# Fitting a helical minibinder to Ribonuclease Z

A methionine sits amid the acidic side chains of one target helix, offering a flexible, greasy surface in charged surroundings. The site also takes in a short strand and nearby loops. The target is Ribonuclease Z from Flavobacteriaceae, possibly just one domain of it, and the binder is a two-helix design of 65 residues.

Target: MKIDQTPKFTVLKDEKGYFPAFAAYLDKVIPIKFGDHHLVIDLLEFTELDLDQLLLLLKVSTYHRSTKHSLVIVSQSVDIDDIPAELVVVPSLQEAADIIEMEEIERDLGF

Starting binder: QHHHHHQDSRHFEHQIKIYLRIYQRVTENAEKLSDDQKEKIEKFKKKILRKIESYEQRLKKLKKQ

Predicted structure:
């Protein structure tokens, strides 16, 4: 797994090319090693993801967000109409950064 | 390519939905706040609306092509 840490968020990217294994790994390591990070999960290299695969991230995303931290998925391969509202999916790293900025402002207001 | 334009349009519409959801959440939660928080909230709501407008302008450019 490739890790790119900025002052505002951490980008996690798979290196092995098998998404179900990456999703299982994220379930284990996010609560332990990245629990206090705002996260971007870069899935752009997975050009054939479907909704069932993306939903493997729903549990870890919901948990991470419940601790007042952002988790934003970067992907262009999934039909957007089918994505549940509980997952935040954007098409680029810049849009992920923009979402995290907005969510931090919302949290600072006390919401 | 045509599928790229269709996919970009869908992405922009989805981004608008994400920001509208934030806007609605802020509006609903602000209903019971004191006056001293109202200025900060209105400034944030304007920031959200500017982001939505940016995506709407990008959608209009795609539809003209």
């Amino acid at each position: 797994m490739k890790i790119d840490q900025t002052p505002k968020f951490t980008v996690l990217k798979d290196e092995k090319g098998y998404f179900p294994a990456f999703a299982a790994y994220l379930d284990k390591v996010i609560p332990i090693k990245f629990g206090d990070h705002h996260l971007v999960i870069d899935l752009l290299e997975f050009t054939e993801l479907d909704l069932d695969q993306l939903l493997l991230l729903l549990k870890v995303s919901t948990y991470h967000r419940s601790t007042k931290h952002s988790l934003v998925i970067v992907s262009q391969s999934v039909d957007i109409d089918d994505i549940p509202a509980e997952l935040v999916v954007v098409p680029s790293l810049q849009e992920a950064a923009d979402i995290i900025e907005m969510e931090e402002i919302e949290r600072d207001l006390g919401f | 390519q045509h599928h790229h334009h269709h996919q970009d349009s869908r992405h922009f519409e989805h981004q608008i939905k994400i920001y509208l959801r934030i806007y609605q959440r802020v509006t609903e939660n602000a209903e019971k706040l004191s006056d001293d928080q109202k200025e900060k909230i209105e400034k944030f709501k304007k920031k959200i609306l500017r982001k939505i407008e940016s995506y709407e302008q990008r959608l209009k450019k795609l539809k003209k092509q």

That methionine is M102. Below, residues numbered 76 and up are the target's, and lower numbers are the binder's. All structures and binding effects here come from computation, and none is an experimental measurement. Each trial mutates the parent, meaning the best design so far.

## Around M102 and the acidic loop

Trial 1 is I48→Y, in binder helix 2, where the isoleucine only grazes M102. The mutation is predicted to weaken binding sharply. The tyrosine lies against D98 and the pose shifts, with H11 losing I80 and P91, and Q15 losing V90. The ring is probably too bulky to fit without moving helix 1.

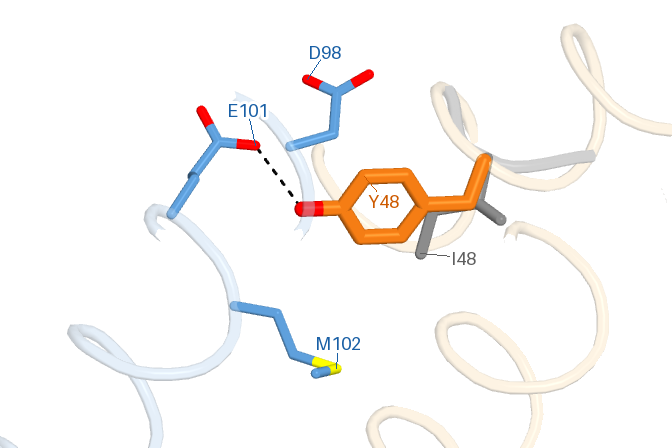
I48→Y near D98, E101 and M102, with the old binder laid onto the new pose; old side chains are gray, new ones orange and target residues blue. Here and below, any dashes link polar atoms that lie close in one sampled model; some don't hold up in repeat predictions, and the text doesn't count them.

Trial 2 combines R10→Y + Y19→H in helix 1. R10 forms salt bridges with D79 and D81, while Y19 covers I99 and M102. Predicted binding is far weaker. Y10 just brushes I80, H19 retains only M102, and Y55 loses its hydrogen bond to E95. Removing the positive charge or shrinking the hydrophobic cover could each be responsible.

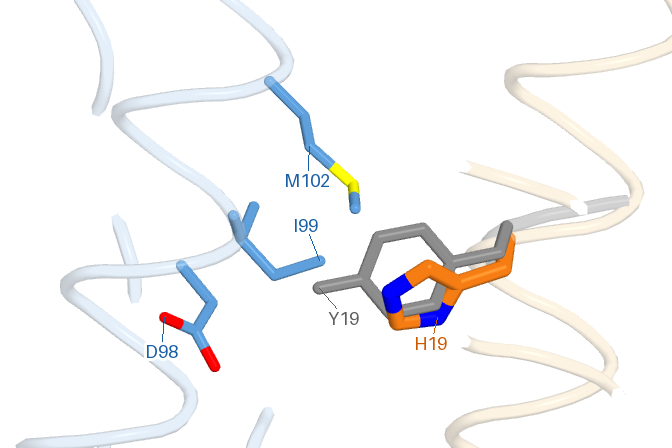
Y19→H beside target D98, I99 and M102.

## The target's tail and central strand

Trial 3 makes I41→L in helix 2, where the isoleucine rests against L109 and F111. This is predicted to strengthen binding, and the variant becomes the parent. Leucine actually touches both residues more lightly, while V26 gains contact with E106. The contacts don't clearly explain the gain, though leucine generally suits a helix better than β-branched isoleucine.

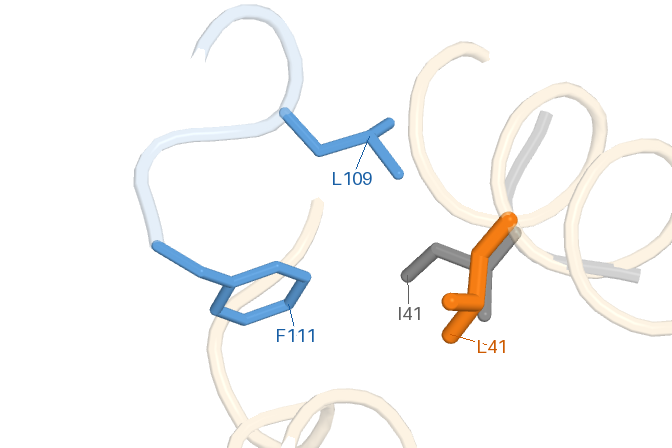
I41→L next to target L109 and F111.

Trial 4 pairs Q15→M + D35→G. In this parent, Q15 touches V90 and hydrogen-bonds to the V89 backbone; D35, in helix 2, has no lasting target contact. The pair is predicted to strengthen binding, so both mutations are carried forward. M15 gives up the hydrogen bond but spans V90, E95 and I99, and K51 picks up M102. A flexible nonpolar chain plausibly suits this seam between strand and helix. G35 stays off the target, but its contribution can't be separated out.

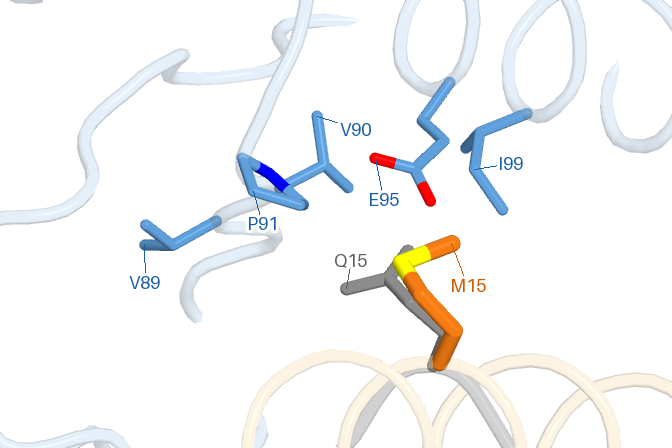
Q15→M among target V89, V90, P91, E95 and I99.

Trial 5 tries R25→D + L41→I. R25 forms a salt bridge with E106, and L41 leans on L109. Together the mutations are predicted to weaken binding. D25 puts a negative charge near E106, while I41 still contacts L109. Repulsion is a likely cost, but undoing the earlier leucine substitution may matter too.

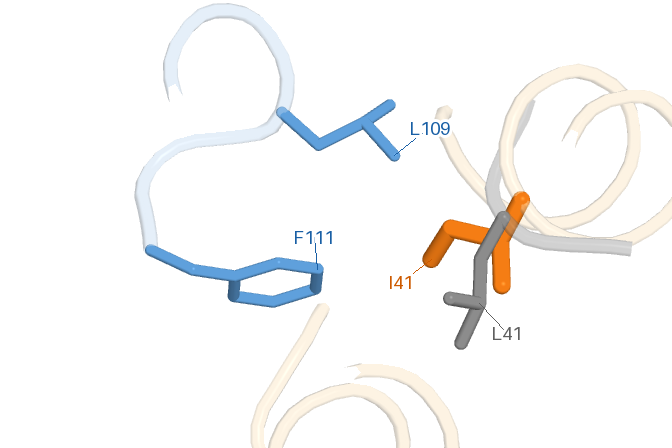
L41→I with target L109 and F111.

## Helix 1 and its neighbors

Trial 6 brings R10→K + H11→Q. R10 pairs with D79 and D81 and lies against I80; H11 contacts Q76 and P91. Predicted binding is essentially unchanged, and the parent stays. K10 only skims arginine's partners, and Q11 keeps P91 alone. A nearby positive charge may be enough without firm salt bridges.

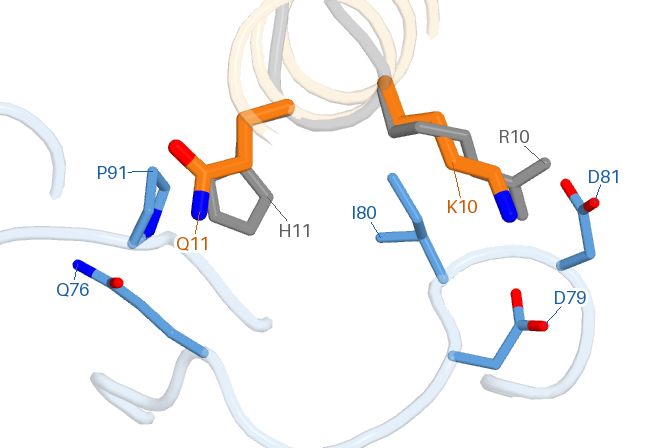
R10→K + H11→Q facing target Q76, D79, I80, D81 and P91.

Trial 7 is H11→R + F44→S. H11 meets Q76 and P91, while F44, in helix 2, spreads across M102, I105, E106 and L109. The prediction is much weaker binding. R11 holds on to P91, but S44 scarcely reaches I105 and L109. Stripping the aromatic cover from that hydrophobic stripe is the likelier cause, although the arginine isn't tested alone.

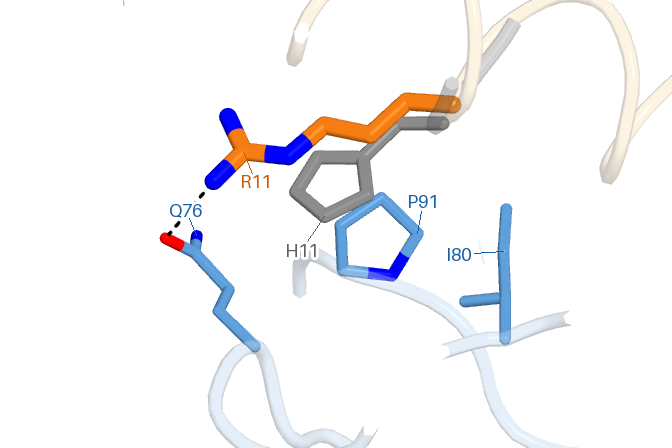
H11→R near target Q76, I80 and P91.

Trial 8 introduces M15→W + L33→Y. M15 lies across V90, E95 and I99, and L33, in the binder's loop, touches F111. The pair is predicted to weaken binding severely. No reliable pose emerges, so there are no new contacts to interpret. Either larger ring might crowd its surroundings.

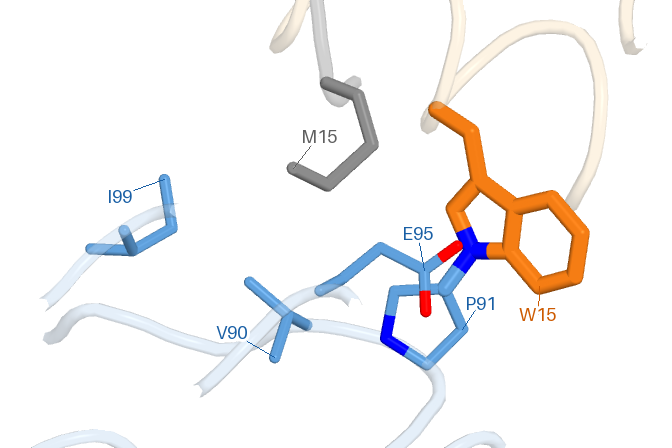
M15→W with target V90, P91, E95 and I99.

Trial 9 changes the same methionine, with M15→F + K47→E. K47, in helix 2, forms a salt bridge with E101 and lies along M102 and I105. A large weakening of binding is predicted. F15 contacts V90, P91 and E95 but misses I99, and E47 keeps only M102. A rigid ring may fit the seam poorly, and glutamate is an unpromising neighbor for E101; the trial can't apportion the loss.

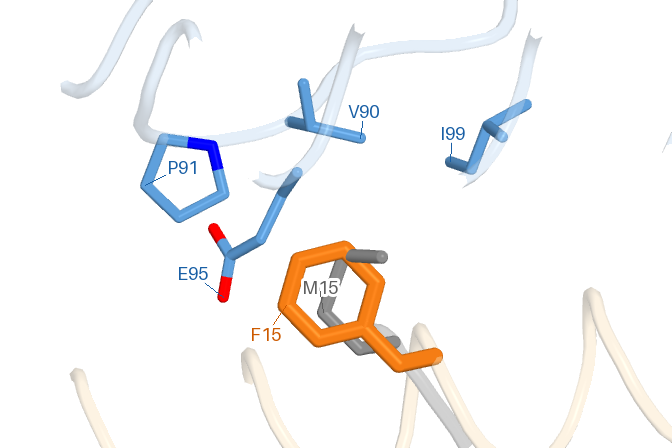
M15→F against target V90, P91, E95 and I99.

## The flanks of the interface

Trial 10 makes K40→L + K43→L in helix 2. K40 brushes L109, and K43 makes no consistent target contact. Binding is predicted to stay about the same. L40 is just as marginal and L43 remains unengaged, so the added hydrophobic surface probably has little to bury against.

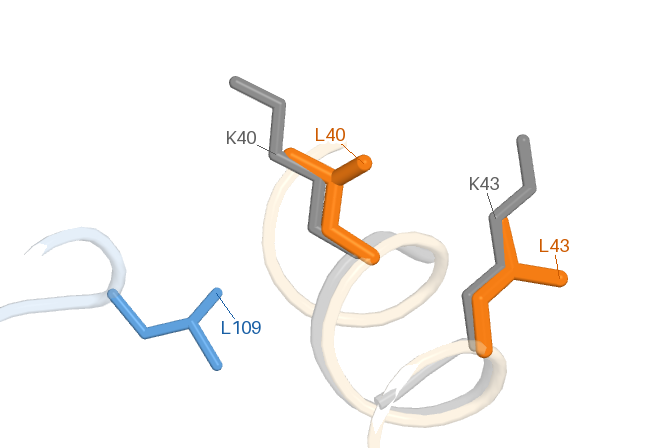
K40→L + K43→L, shown with target L109.

Trial 11 is H11→I + H14→I. Alongside H11's contacts with Q76 and P91, H14 rests on I80 and hydrogen-bonds to the V89 backbone. This pair is predicted to weaken binding. The isoleucines keep P91 and I80, respectively, but the hydrogen bond disappears and R21 loses A85. The strand's backbone may need a polar partner at 14, though two β-branched residues could also disfavor the helix.

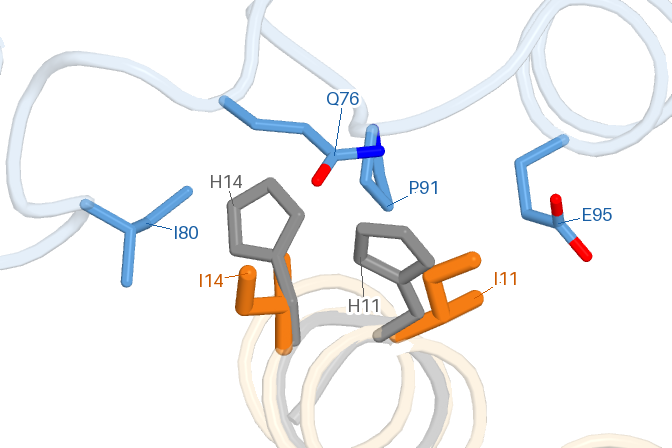
H11→I + H14→I near target Q76, I80, P91 and E95, with the old binder laid onto the new pose.

In trial 12, I22→L alters a helix 1 residue that lightly touches I99, M102 and E106. No real change in binding is predicted. Leucine settles against M102 and K17 pairs with D81, while V26 loses E106. These shifts may simply offset one another.

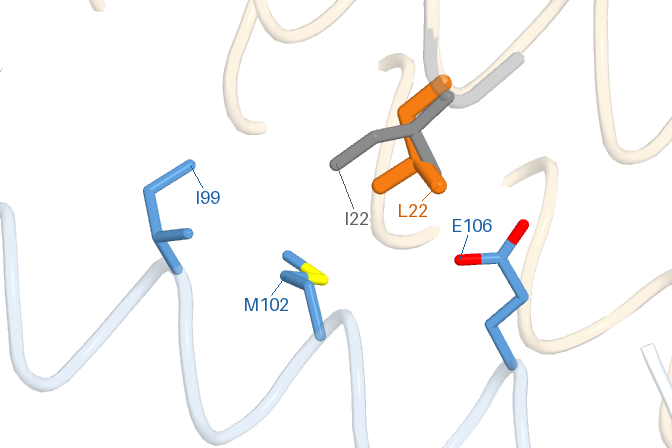
I22→L beside target I99, M102 and E106.

## The polar rim

Trial 13 combines H11→Q + K51→H. H11 contacts Q76 and P91; K51, in helix 2, forms a salt bridge with D98 and touches M102. Predicted binding holds level. Q11 retains P91, and H51 lies against D98 and M102 without the salt bridge. I18 also gains I99, and I48 gains M102, so packing may make up for the lost charge pair.

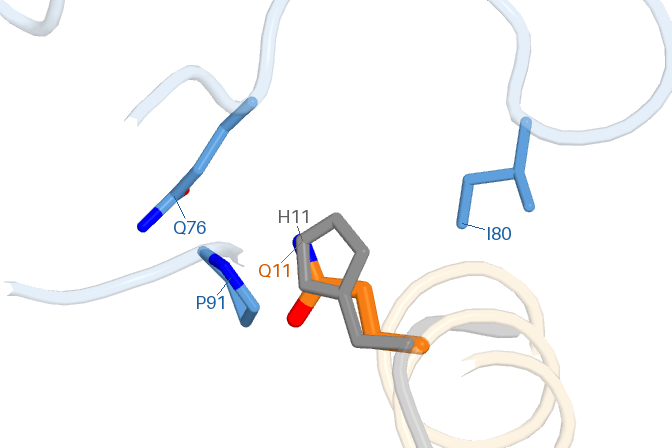
H11→Q with target Q76, I80 and P91.

Trial 14 repeats that histidine swap in H11→Q + Q37→K, where Q37 of helix 2 only grazes L109. The pair has no appreciable predicted effect on binding. Q11 again keeps P91, and K37 brushes D108 and L109 without forming a salt bridge. The new charge is probably too peripheral to help.

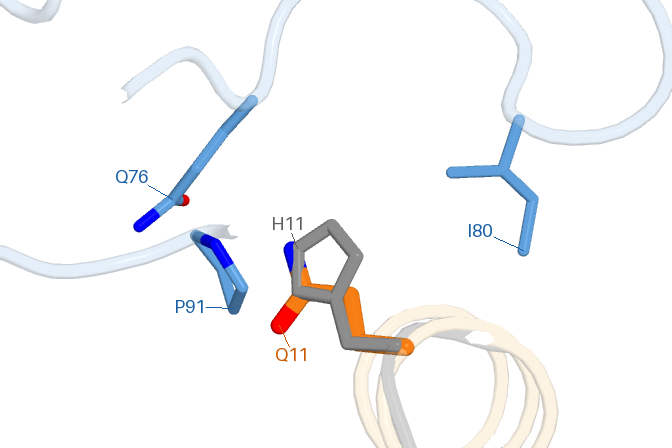
H11→Q beside target Q76, I80 and P91.

Trial 15 tries K40→R + K51→E, replacing the lysine that skims L109 and the one that meets D98 and M102. Binding is predicted to be comparable to the parent's. R40 forms a salt bridge with D108 and presses against L109, while E51 keeps M102 but loses D98. Elsewhere, K17 replaces R10 as the partner of D81. The new bridge may compensate, or the D98 pairing may just matter little.

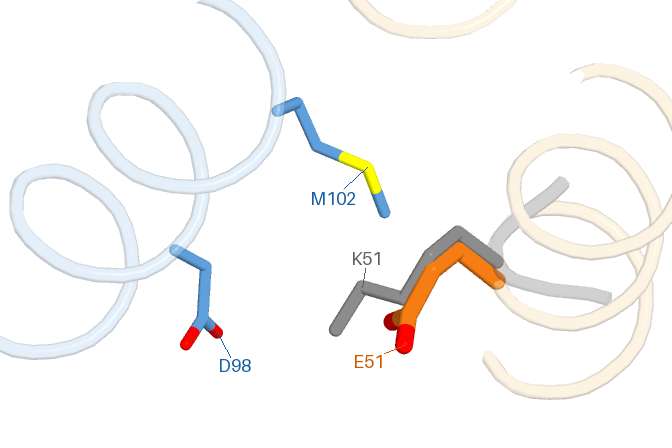
K51→E near target D98 and M102.

Trial 16 is N29→D + K47→Y. N29, in helix 1, touches F111, while K47 pairs with E101 and lies along M102 and I105. The combination is predicted to weaken binding. D29 and Y47 preserve the packing, but the E101 salt bridge is gone, as is the one between R10 and D81. Losing lysine's charge would fit trial 9 too, although D29 also adds negative charge near an acidic target.

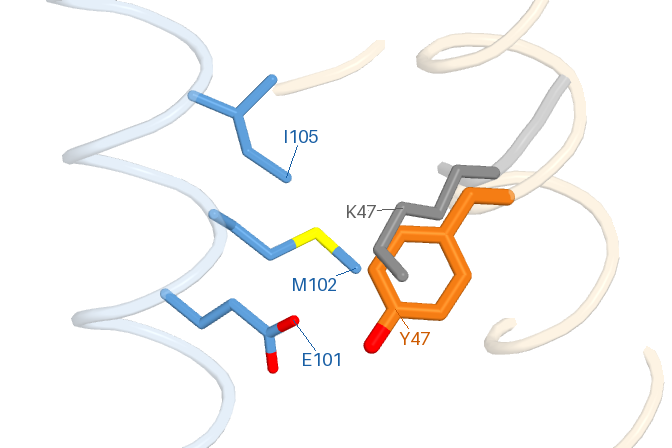
K47→Y alongside target E101, M102 and I105.

## The complete interface

The best design overall comes from trial 4 and carries Q15→M + D35→G + I41→L. It is predicted to bind more strongly than the starting design, with a confidently modelled interface.

Final binder: QHHHHHQDSRHFEHMIKIYLRIYQRVTENAEKLSGDQKEKLEKFKKKILRKIESYEQRLKKLKKQ

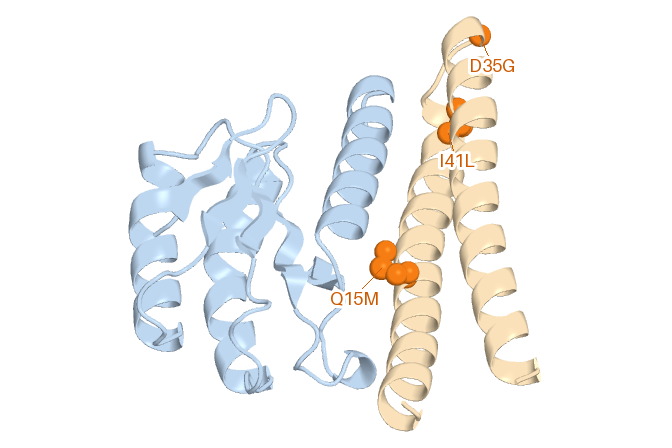
The whole final complex, with the target pale blue, the binder pale orange and side chains that differ from the start as orange spheres.

The predictions favor a well-fitted hydrophobic center: methionine at binder position 15 across V90 and I99, tyrosine at 19 over I99 and M102, and phenylalanine at 44 along M102, I105 and L109. Leucine is preferred to isoleucine at 41, while V26, N29 and L33 surround the target's F111.

Around that center, they favor histidine at 14 for the V89 backbone, and positive side chains at 10, 25 and 47, facing D79/D81, E106 and E101. Positions 22, 37, 40, 43 and 51 tolerate the replacements tried, and 11 accepts glutamine.

The clearest thing to avoid is tyrosine at 48. Variants with aromatics at 15 or 33, smaller residues at 19 or 44, isoleucine at 14, or lost positive charge at 10, 25 or 47 also have weaker predicted binding, though each of those warnings rests on paired mutations.